Substitutions in a minibinder against a DUF3305 protein

A tryptophan, the only one in the binding site, sits among small alanines on a helix of the target, a DUF3305 domain-containing protein from Stappiaceae. The site also takes in an aspartate and a loop bearing a leucine and a glutamine. The binder is a 67-residue pair of helices joined by a loop. All structures and binding effects described here are computed, and none is measured.

Target sequence: MEREITYPVAIVIERRDSRNPWTDHIWQVVDILPESPKHKGWQELPSATSSVEEDESKAGLNVRRFCYGPASVTLHRRLGEAYDHNILTQQPAIWVMLDDTDDSPVPFKLRGVTVDPYEAQGFLDAAEGLAERLPMPAPILAWMAAYMQQMPEPEQFKKRKRINFKREDDQKFGKDPIFTEQGKKLP

Starting binder, the first working design: PSEAEIALRELDAEFEETIEEFQSFFQRKEENNDDDEAAIYRRKALYQAQAAAYLKEREKLLALIAQ

The two are predicted to dock like this:
Amino acid sequence: MEREITYPVAIVIERRDSRNPWTDHIWQVVDILPESPKHKGWQELPSATSSVEEDESKAGLNVRRFCYGPASVTLHRRLGEAYDHNILTQQPAIWVMLDDTDDSPVPFKLRGVTVDPYEAQGFLDAAEGLAERLPMPAPILAWMAAYMQQMPEPEQFKKRKRINFKREDDQKFGKDPIFTEQGKKLP
Amino acid sequence: PSEAEIALRELDAEFEETIEEFQSFFQRKEENNDDDEAAIYRRKALYQAQAAAYLKEREKLLALIAQ
Repeated sequence: MEREITYPVAIVIERRDSRNPWTDHIWQVVDILPESPKHKGWQELPSATSSVEEDESKAGLNVRRFCYGPASVTLHRRLGEAYDHNILTQQPAIWVMLDDTDDSPVPFKLRGVTVDPYEAQGFLDAAEGLAERLPMPAPILAWMAAYMQQMPEPEQFKKRKRINFKREDDQKFGKDPIFTEQGKKLP
Repeated sequence: PSEAEIALRELDAEFEETIEEFQSFFQRKEENNDDDEAAIYRRKALYQAQAAAYLKEREKLLALIAQ
């Protein structure tokens, strides 16, 4: 398997007006797209394009969206256990990390995109800039799963699998191993 | 939208259903307090095979769209 592989992404953030007189705007990372954008850097998205799924309730909030790219997420061969921990869960996640800048109209610079939960926790603990945990896009999840398919089966797991076959053969006529002679075989 | 673009949307939606099935498996594992590592490994292998098939088809469709 390759030492490192990459997948293209684009980052979407929102700026909303704040009702707080001391804070002009609220920023949030709202999406990550599994594709390369046609532009470079931050580009404001048209309200009509970005609001195809938005309802009328947002029109009064002065919502602006910006898309950043090109960017990528990288998998490293040595981090397979971290990736398994992420994608074999109820909520596989991808993290976007932005550093503060003095730039206008978007005061952020992309620091990185990661699917390693331990790397993400280190950034979140630093508590600077803007960071968001997002649902992992399906193509990226599939790409991660396929990459890890090349990893060898753990030796401990192979041994346990053989033992389970032997036990299950001994107990196949019961659903739970033990049950059968005196207990109930359940389906 | 082209035929390839429509097929890509349908392919993505189909794999999203596969993702939901795997997420449900892990939720039930936690609820049952089931630590059957062999079952987990078999389900992981199935998921990886489905992901590889999905990516192959997706790559073909993206190549058609790029023409």

Mutant 1. F26Y and K44Y put a tyrosine on each binder helix. Phe26, on the first, rests against target Leu88, while Lys44, on the second, touches the same leucine and forms a salt bridge with target Asp84. The variant's predicted affinity for the target decreases, and it is set aside. The complex is too uncertain to read new contacts from, and the loss cannot be assigned to either substitution.

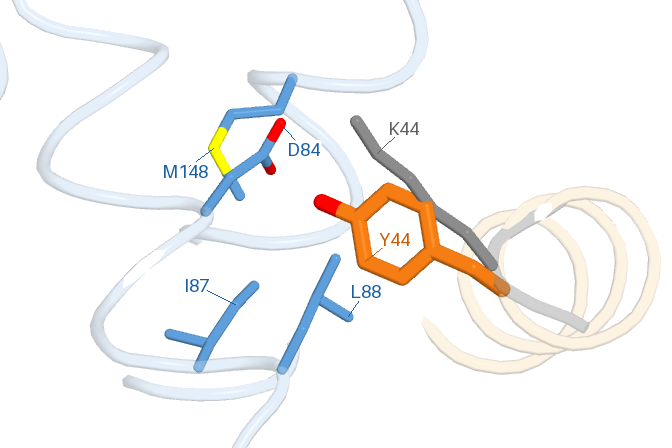
K44Y laid onto the earlier pose, with the old side chain in gray, the new one in orange, and target Asp84, Ile87, Leu88 and Met148 in blue. Dashes in these pictures mark polar contacts in a single prediction; the discussion ignores those that don't recur across predictions.

Mutant 2. Q27S shortens a first-helix glutamine that lies against target Gln90. As a result, predicted affinity holds, and the working design is unchanged. Ser27 makes no lasting contact, and binder Gln23 loses both its packing against Gln90 and its hydrogen bond to that residue's backbone. These contacts appear to contribute little.

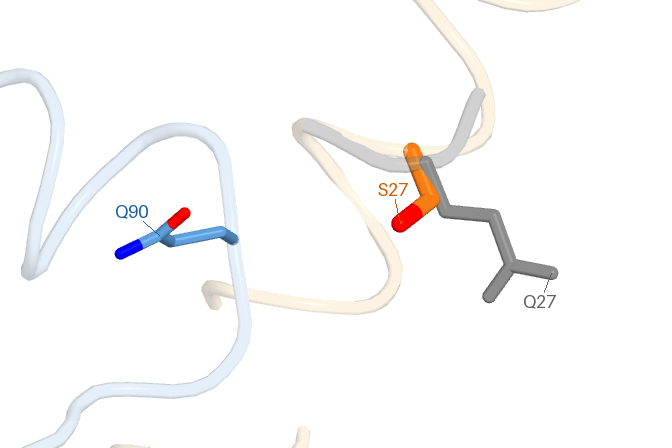
Q27S with target Gln90.

Mutant 3. A49Q and Y54I both fall on the second helix, where Ala49 grazes target Gln149 and Tyr54 covers target Pro139 and Ala142. When the pair goes into the binder, computed affinity falls sharply, and neither is kept. No reliable binding arrangement emerges. A β-branched isoleucine may cover the proline less well than a flat ring does, but the effect of Gln49 cannot be separated out.

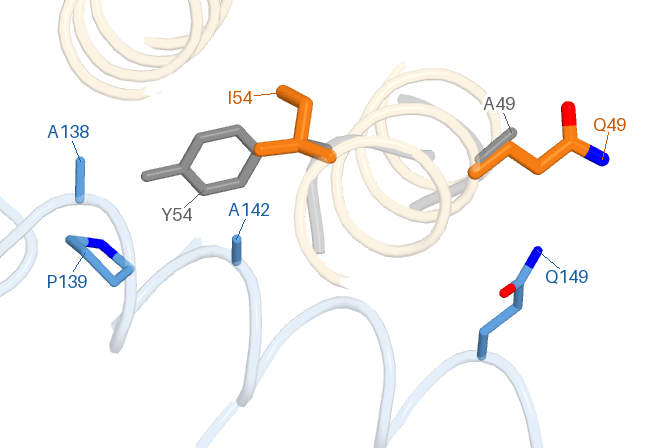
Y54I and A49Q laid onto the earlier pose, with target Ala138, Pro139, Ala142 and Gln149.

Mutant 4. Y47F removes the hydroxyl from a second-helix tyrosine that sits against target Leu141. The variant's predicted affinity increases greatly, and it becomes the working design. Phe47 keeps Leu141 and adds target Ala145, although binder Gln23 loses its hydrogen bond to the target backbone. Burying a hydroxyl without a partner is costly, so a plain ring probably settles more easily onto this nonpolar patch.

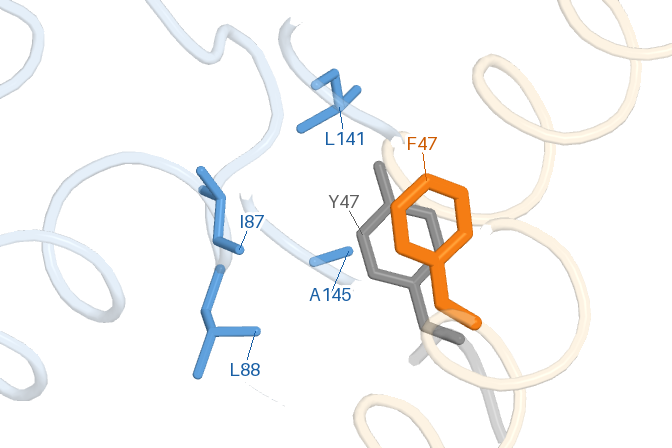
Y47F with target Ile87, Leu88, Leu141 and Ala145.

Mutant 5. Q23I places a hydrophobic side chain on the first helix, where Gln23 now touches target Gln90 and Pro92. As a result, modelled affinity holds, and Gln23 stays. Ile23 retains only Pro92, the binder shifts, and its Tyr41 leaves target Phe157. This part of the target loop seems to offer no net reward for a greasier partner.

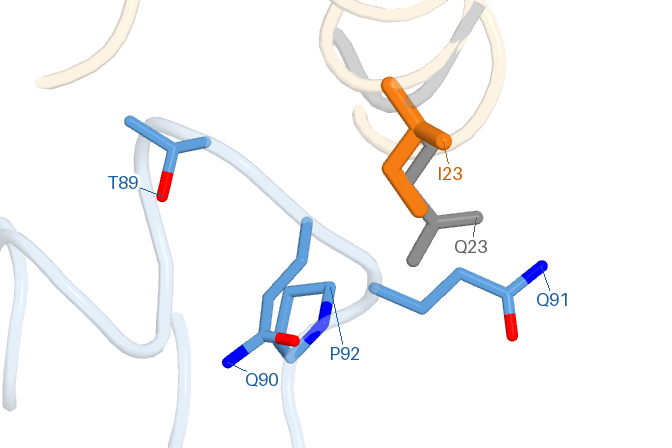
Q23I with target Thr89, Gln90, Gln91 and Pro92.

Mutant 6. F26L replaces the first-helix ring that now contacts target Leu88 and Thr89. When it goes into the binder, predicted affinity rises, and Leu26 joins Phe47 in the working design. The leucine touches only Leu88, so added contact does not explain the gain. It may fit against the loop more comfortably, or its strong helical preference may steady the binder.

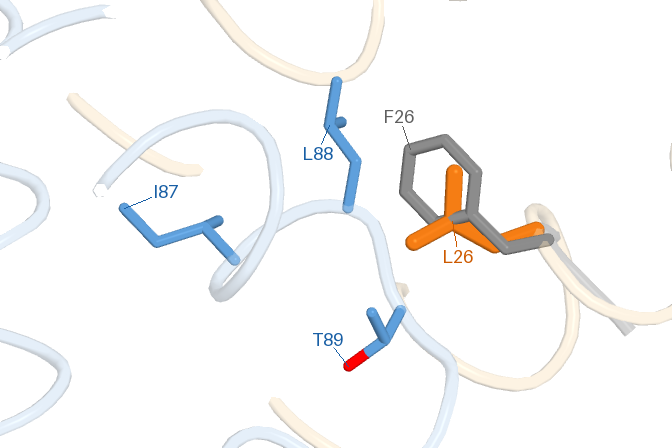
F26L with target Ile87, Leu88 and Thr89, the old binder laid onto the new pose.

Mutant 7. Q48Y enlarges a second-helix glutamine lying across target Ala145 and Gln149. The variant's computed affinity decreases, so Gln48 remains. Tyr48 keeps both partners, reaches target Ile87 and Met148, and hydrogen-bonds to target Asp84, but binder Phe47 loses Ala145. The bulky ring may gain its contacts at the expense of a more valuable neighbor.

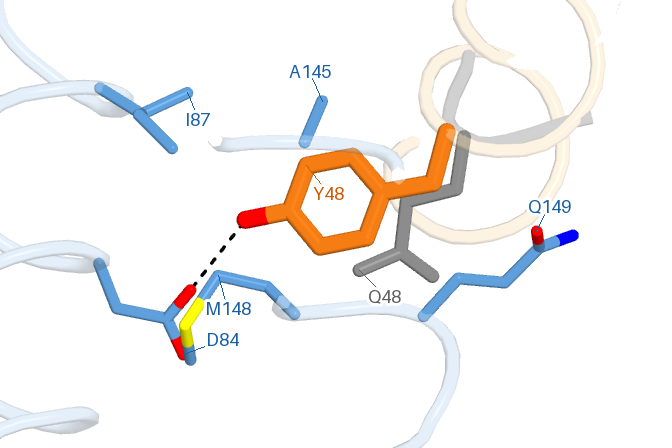
Q48Y with target Asp84, Ile87, Ala145, Met148 and Gln149, the old binder laid onto the new pose.

Mutant 8. D35E lengthens an acidic residue in the binder's loop that has no regular partner on the target. As a result, expected affinity holds, and the substitution is not adopted. Glu35 finds no partner either, as suits a conservative change outside the interface. Binder Tyr41 loses a contact with target Pro154 at no evident cost.

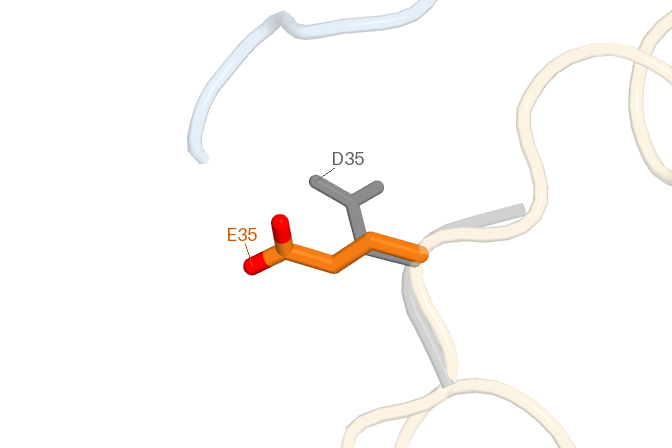
D35E, the old binder laid onto the new pose, with no target residue near enough to draw.

Mutant 9. E30L and E37K replace two glutamates: Glu30 on the first helix hydrogen-bonds to target Gln90, and Glu37 on the second leans on target Phe157. When both go into the binder, predicted affinity holds, and the working design stands. Leu30 only brushes Gln90, and Lys37 only brushes target Arg160. Binder Tyr41 loses target Pro154 and Phe157, while binder Gln48 gains a hydrogen bond to the backbone of target Ala145. The lost contacts may be minor, or the changes may cancel.

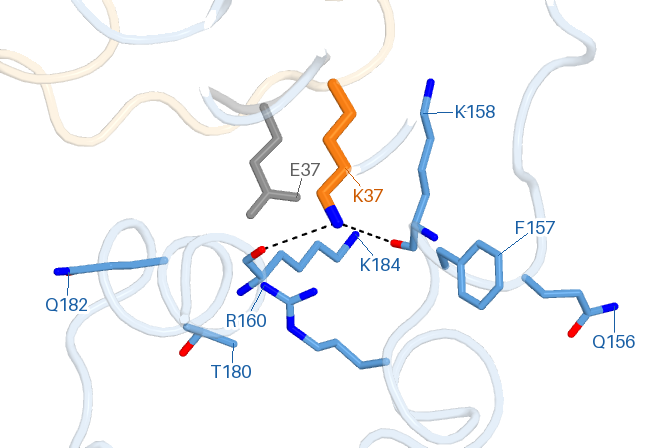
E37K with target residues including Gln156, Phe157, Lys158 and Arg160.

Mutant 10. E37M swaps the same glutamate beside target Phe157 for a flexible, nonpolar side chain. The variant's modelled affinity is maintained, and Glu37 stays. Met37 lies against target Phe157 and Arg160. Binder Tyr41 trades contact with target Glu153 for a hydrogen bond to Asp84, and binder Gln48 again bonds to the target's Ala145 backbone. Such hydrogen bonds may yield little because they replace bonds to water.

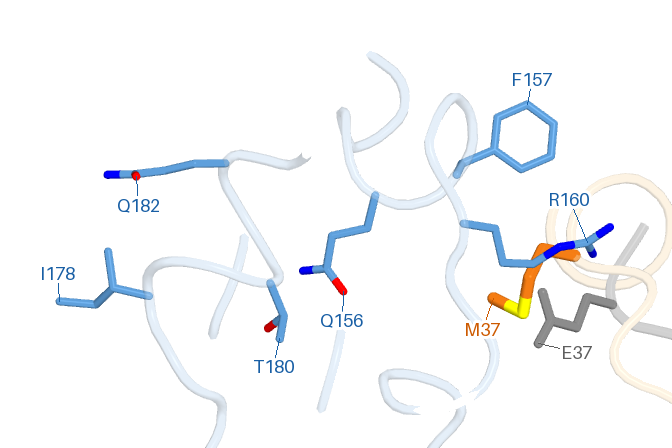
E37M with target residues including Gln156, Phe157 and Arg160.

Mutant 11. K44Y and A52V alter the second helix, where Lys44 pairs with target Asp84 and touches Leu88, and Ala52 just reaches target Ala146 and Gln149. When both go into the binder, predicted affinity rises, and both enter the working design. Tyr44 hydrogen-bonds to Asp84 and presses against Asp84, Ile87 and Leu88, while Val52 settles on Ala146. The binder shifts, and its Tyr41 leaves target Glu153 and Pro154. Fuller packing at either position could account for the gain. K44Y also appears in the unfavorable mutant 1, so the accompanying residues evidently matter.

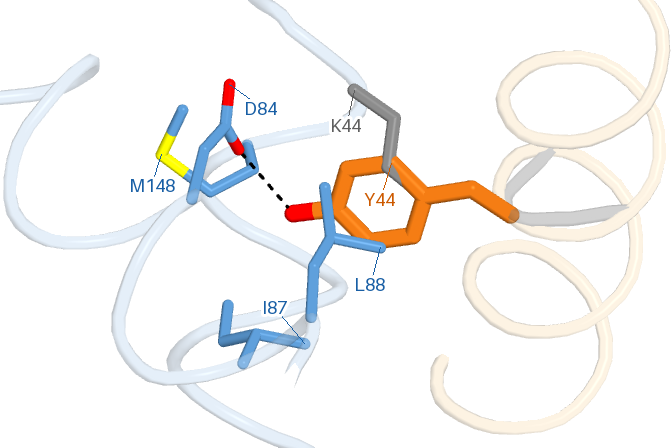
K44Y with target Asp84, Ile87, Leu88 and Met148, the old binder laid onto the new pose.

Mutant 12. Q27R puts a long, positively charged side chain where binder Gln27 meets target Gln90. As a result, computed affinity holds, and the arginine is not kept. Arg27 preserves the contact, while the binder moves and its Gln23 parts from Gln90. With serine and arginine both tolerated, position 27 looks undemanding.

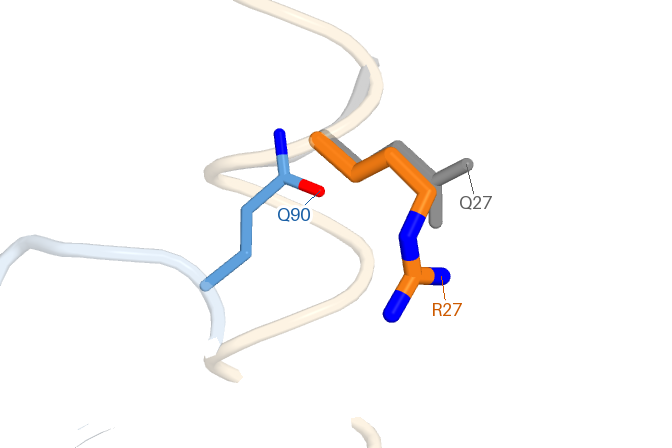
Q27R with target Gln90, the old binder laid onto the new pose.

Mutant 13. E30Q neutralizes the glutamate bonded to target Gln90, and Y44A removes the ring spanning target Asp84, Ile87 and Leu88. The variant's predicted affinity decreases steeply, and it is dropped. The binder shifts, and neither Gln30 nor Ala44 keeps a stable contact. Losing the tyrosine is the likelier cause, since mutant 9 gives up the Glu30 hydrogen bond without net penalty, but neither substitution is tested alone.

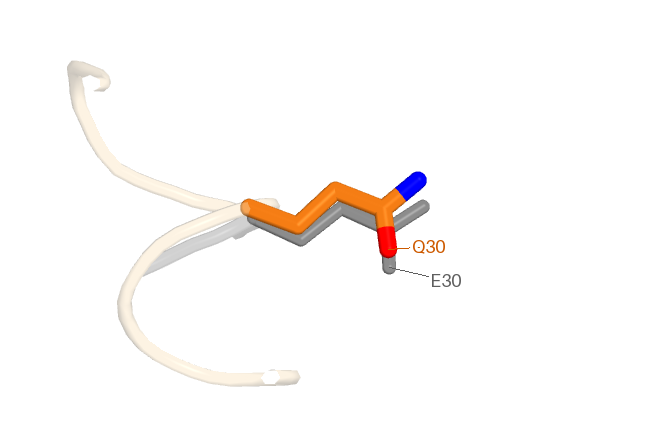
E30Q, the old binder laid onto the new pose, with no target residue near enough to draw.

Mutant 14. Q48A cuts the glutamine over target Ala145 and Gln149 down to a methyl group. As a result, predicted affinity holds, and the working design keeps Gln48. Ala48 still touches both residues in a shifted complex, and binder Tyr54 regains target Pro139. The useful packing at position 48 probably comes from atoms near the backbone.

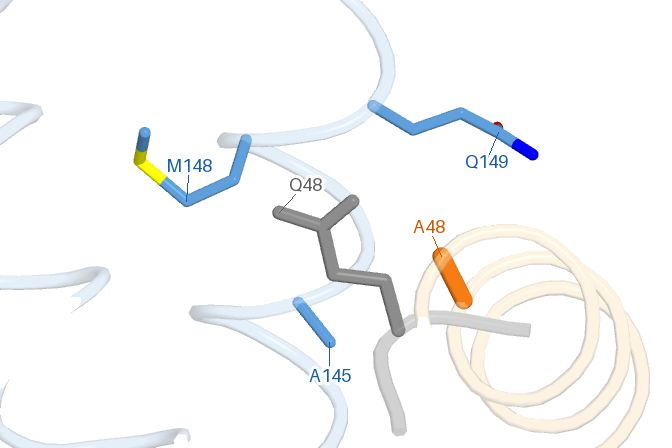
Q48A with target Ala145, Met148 and Gln149.

Mutant 15. F47S and Q48K change adjacent binder residues, Phe47 on target Leu141 and Ala145, and Gln48 on Ala145 and Gln149. When both go into the binder, modelled affinity falls a long way, and neither is retained. The binder shifts and Ser47 has no consistent partner, whereas Lys48 keeps the glutamine's contacts and adds target Met148. Together with mutant 4, this points to lost hydrophobic packing at position 47, though the lysine's length or charge may also contribute.

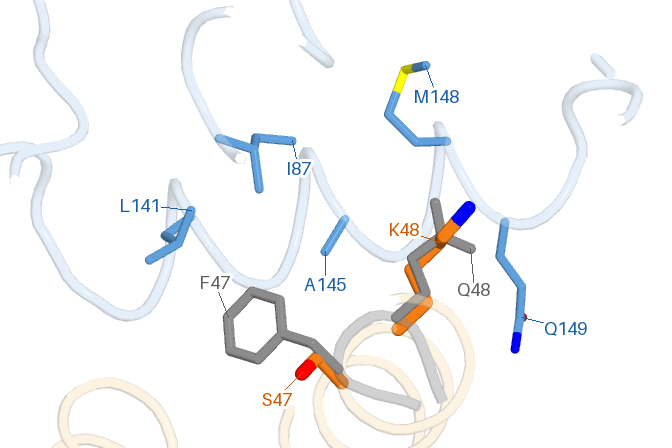
Q48K and F47S with target Ile87, Leu141, Ala145, Met148 and Gln149.

Mutant 16. A38D adds a negative charge early in the second helix, where Ala38 skims target Arg160. The variant's expected affinity is maintained, and Ala38 stays. The binder shifts, and Asp38 forms no salt bridge or other persistent contact. This position is probably too peripheral for the opposite charges to pair.

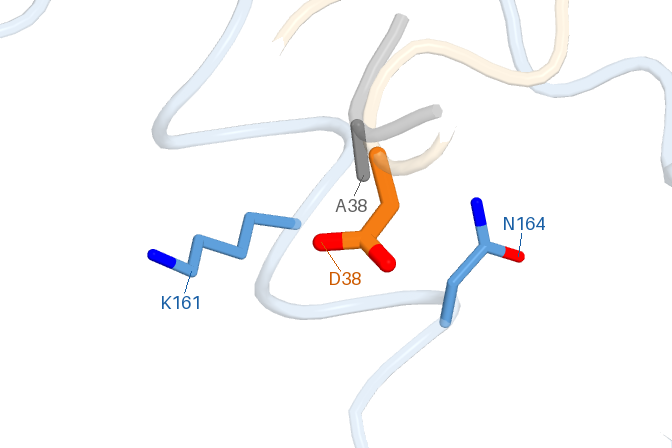
A38D with target Lys161 and Asn164, the old binder laid onto the new pose.

Mutant 17. R58Q shortens and neutralizes a second-helix arginine that rests on target Pro139. As a result, predicted affinity decreases heavily, and Arg58 is retained. Gln58 has no lasting contact, and the binder takes up a different pose. The long side chain may help seat this end of the helix, although one lost contact hardly explains so large a drop, and charge may also matter.

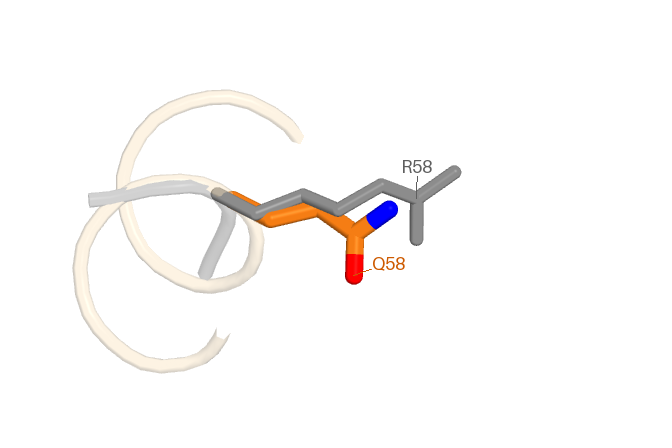
R58Q, the old binder laid onto the new pose, with no target residue near enough to draw.

The best design overall is mutant 11, which carries F26L, K44Y, Y47F and A52V. Its predicted affinity is far above that of the starting binder, and its interface is modelled with confidence.

Final sequence: PSEAEIALRELDAEFEETIEEFQSFLQRKEENNDDDEAAIYRRYALFQAQAVAYLKEREKLLALIAQ

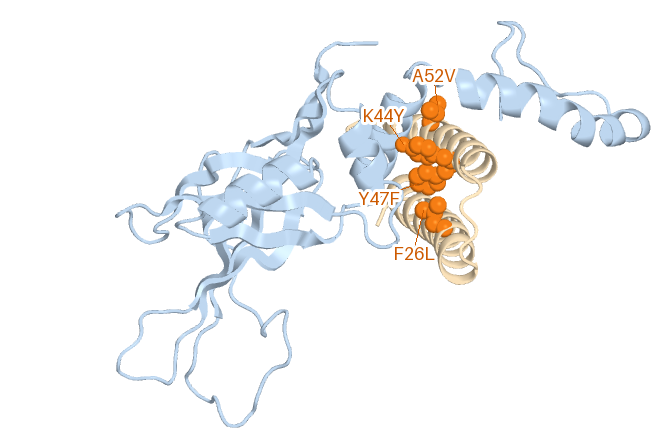
The whole final complex, with the target in pale blue, the binder in pale orange, and side chains that differ from the start as orange spheres.

Against this target, the predictions favor a close-fitting, mostly nonpolar face centered on the binder's second helix. The clearest preference is for phenylalanine at binder position 47, over target Leu141 and Ala145. Arginine at 58 beside target Pro139 and leucine at 26 against target Leu88 also have support from single substitutions. Tyrosine at 44, bonding to target Asp84 while covering Ile87 and Leu88, is favored together with valine at 52 on target Ala146. Binder Tyr54 looks worth keeping, though the evidence comes from a double mutant. Binder Phe15, Ile19, Ala51 and Leu55 complete the cover of the target helix from Ala138 to Trp143, but are never varied.

The predictions argue against a hydroxyl at binder position 47, a bulky ring at 48 and glutamine at 58, and probably against small side chains at 44 and 47. The substitutions tried at 23, 27, 35, 37 and 38 leave computed affinity about level. Extra contacts at the margins appear to matter less than a snug fit on the target's leucines and alanines.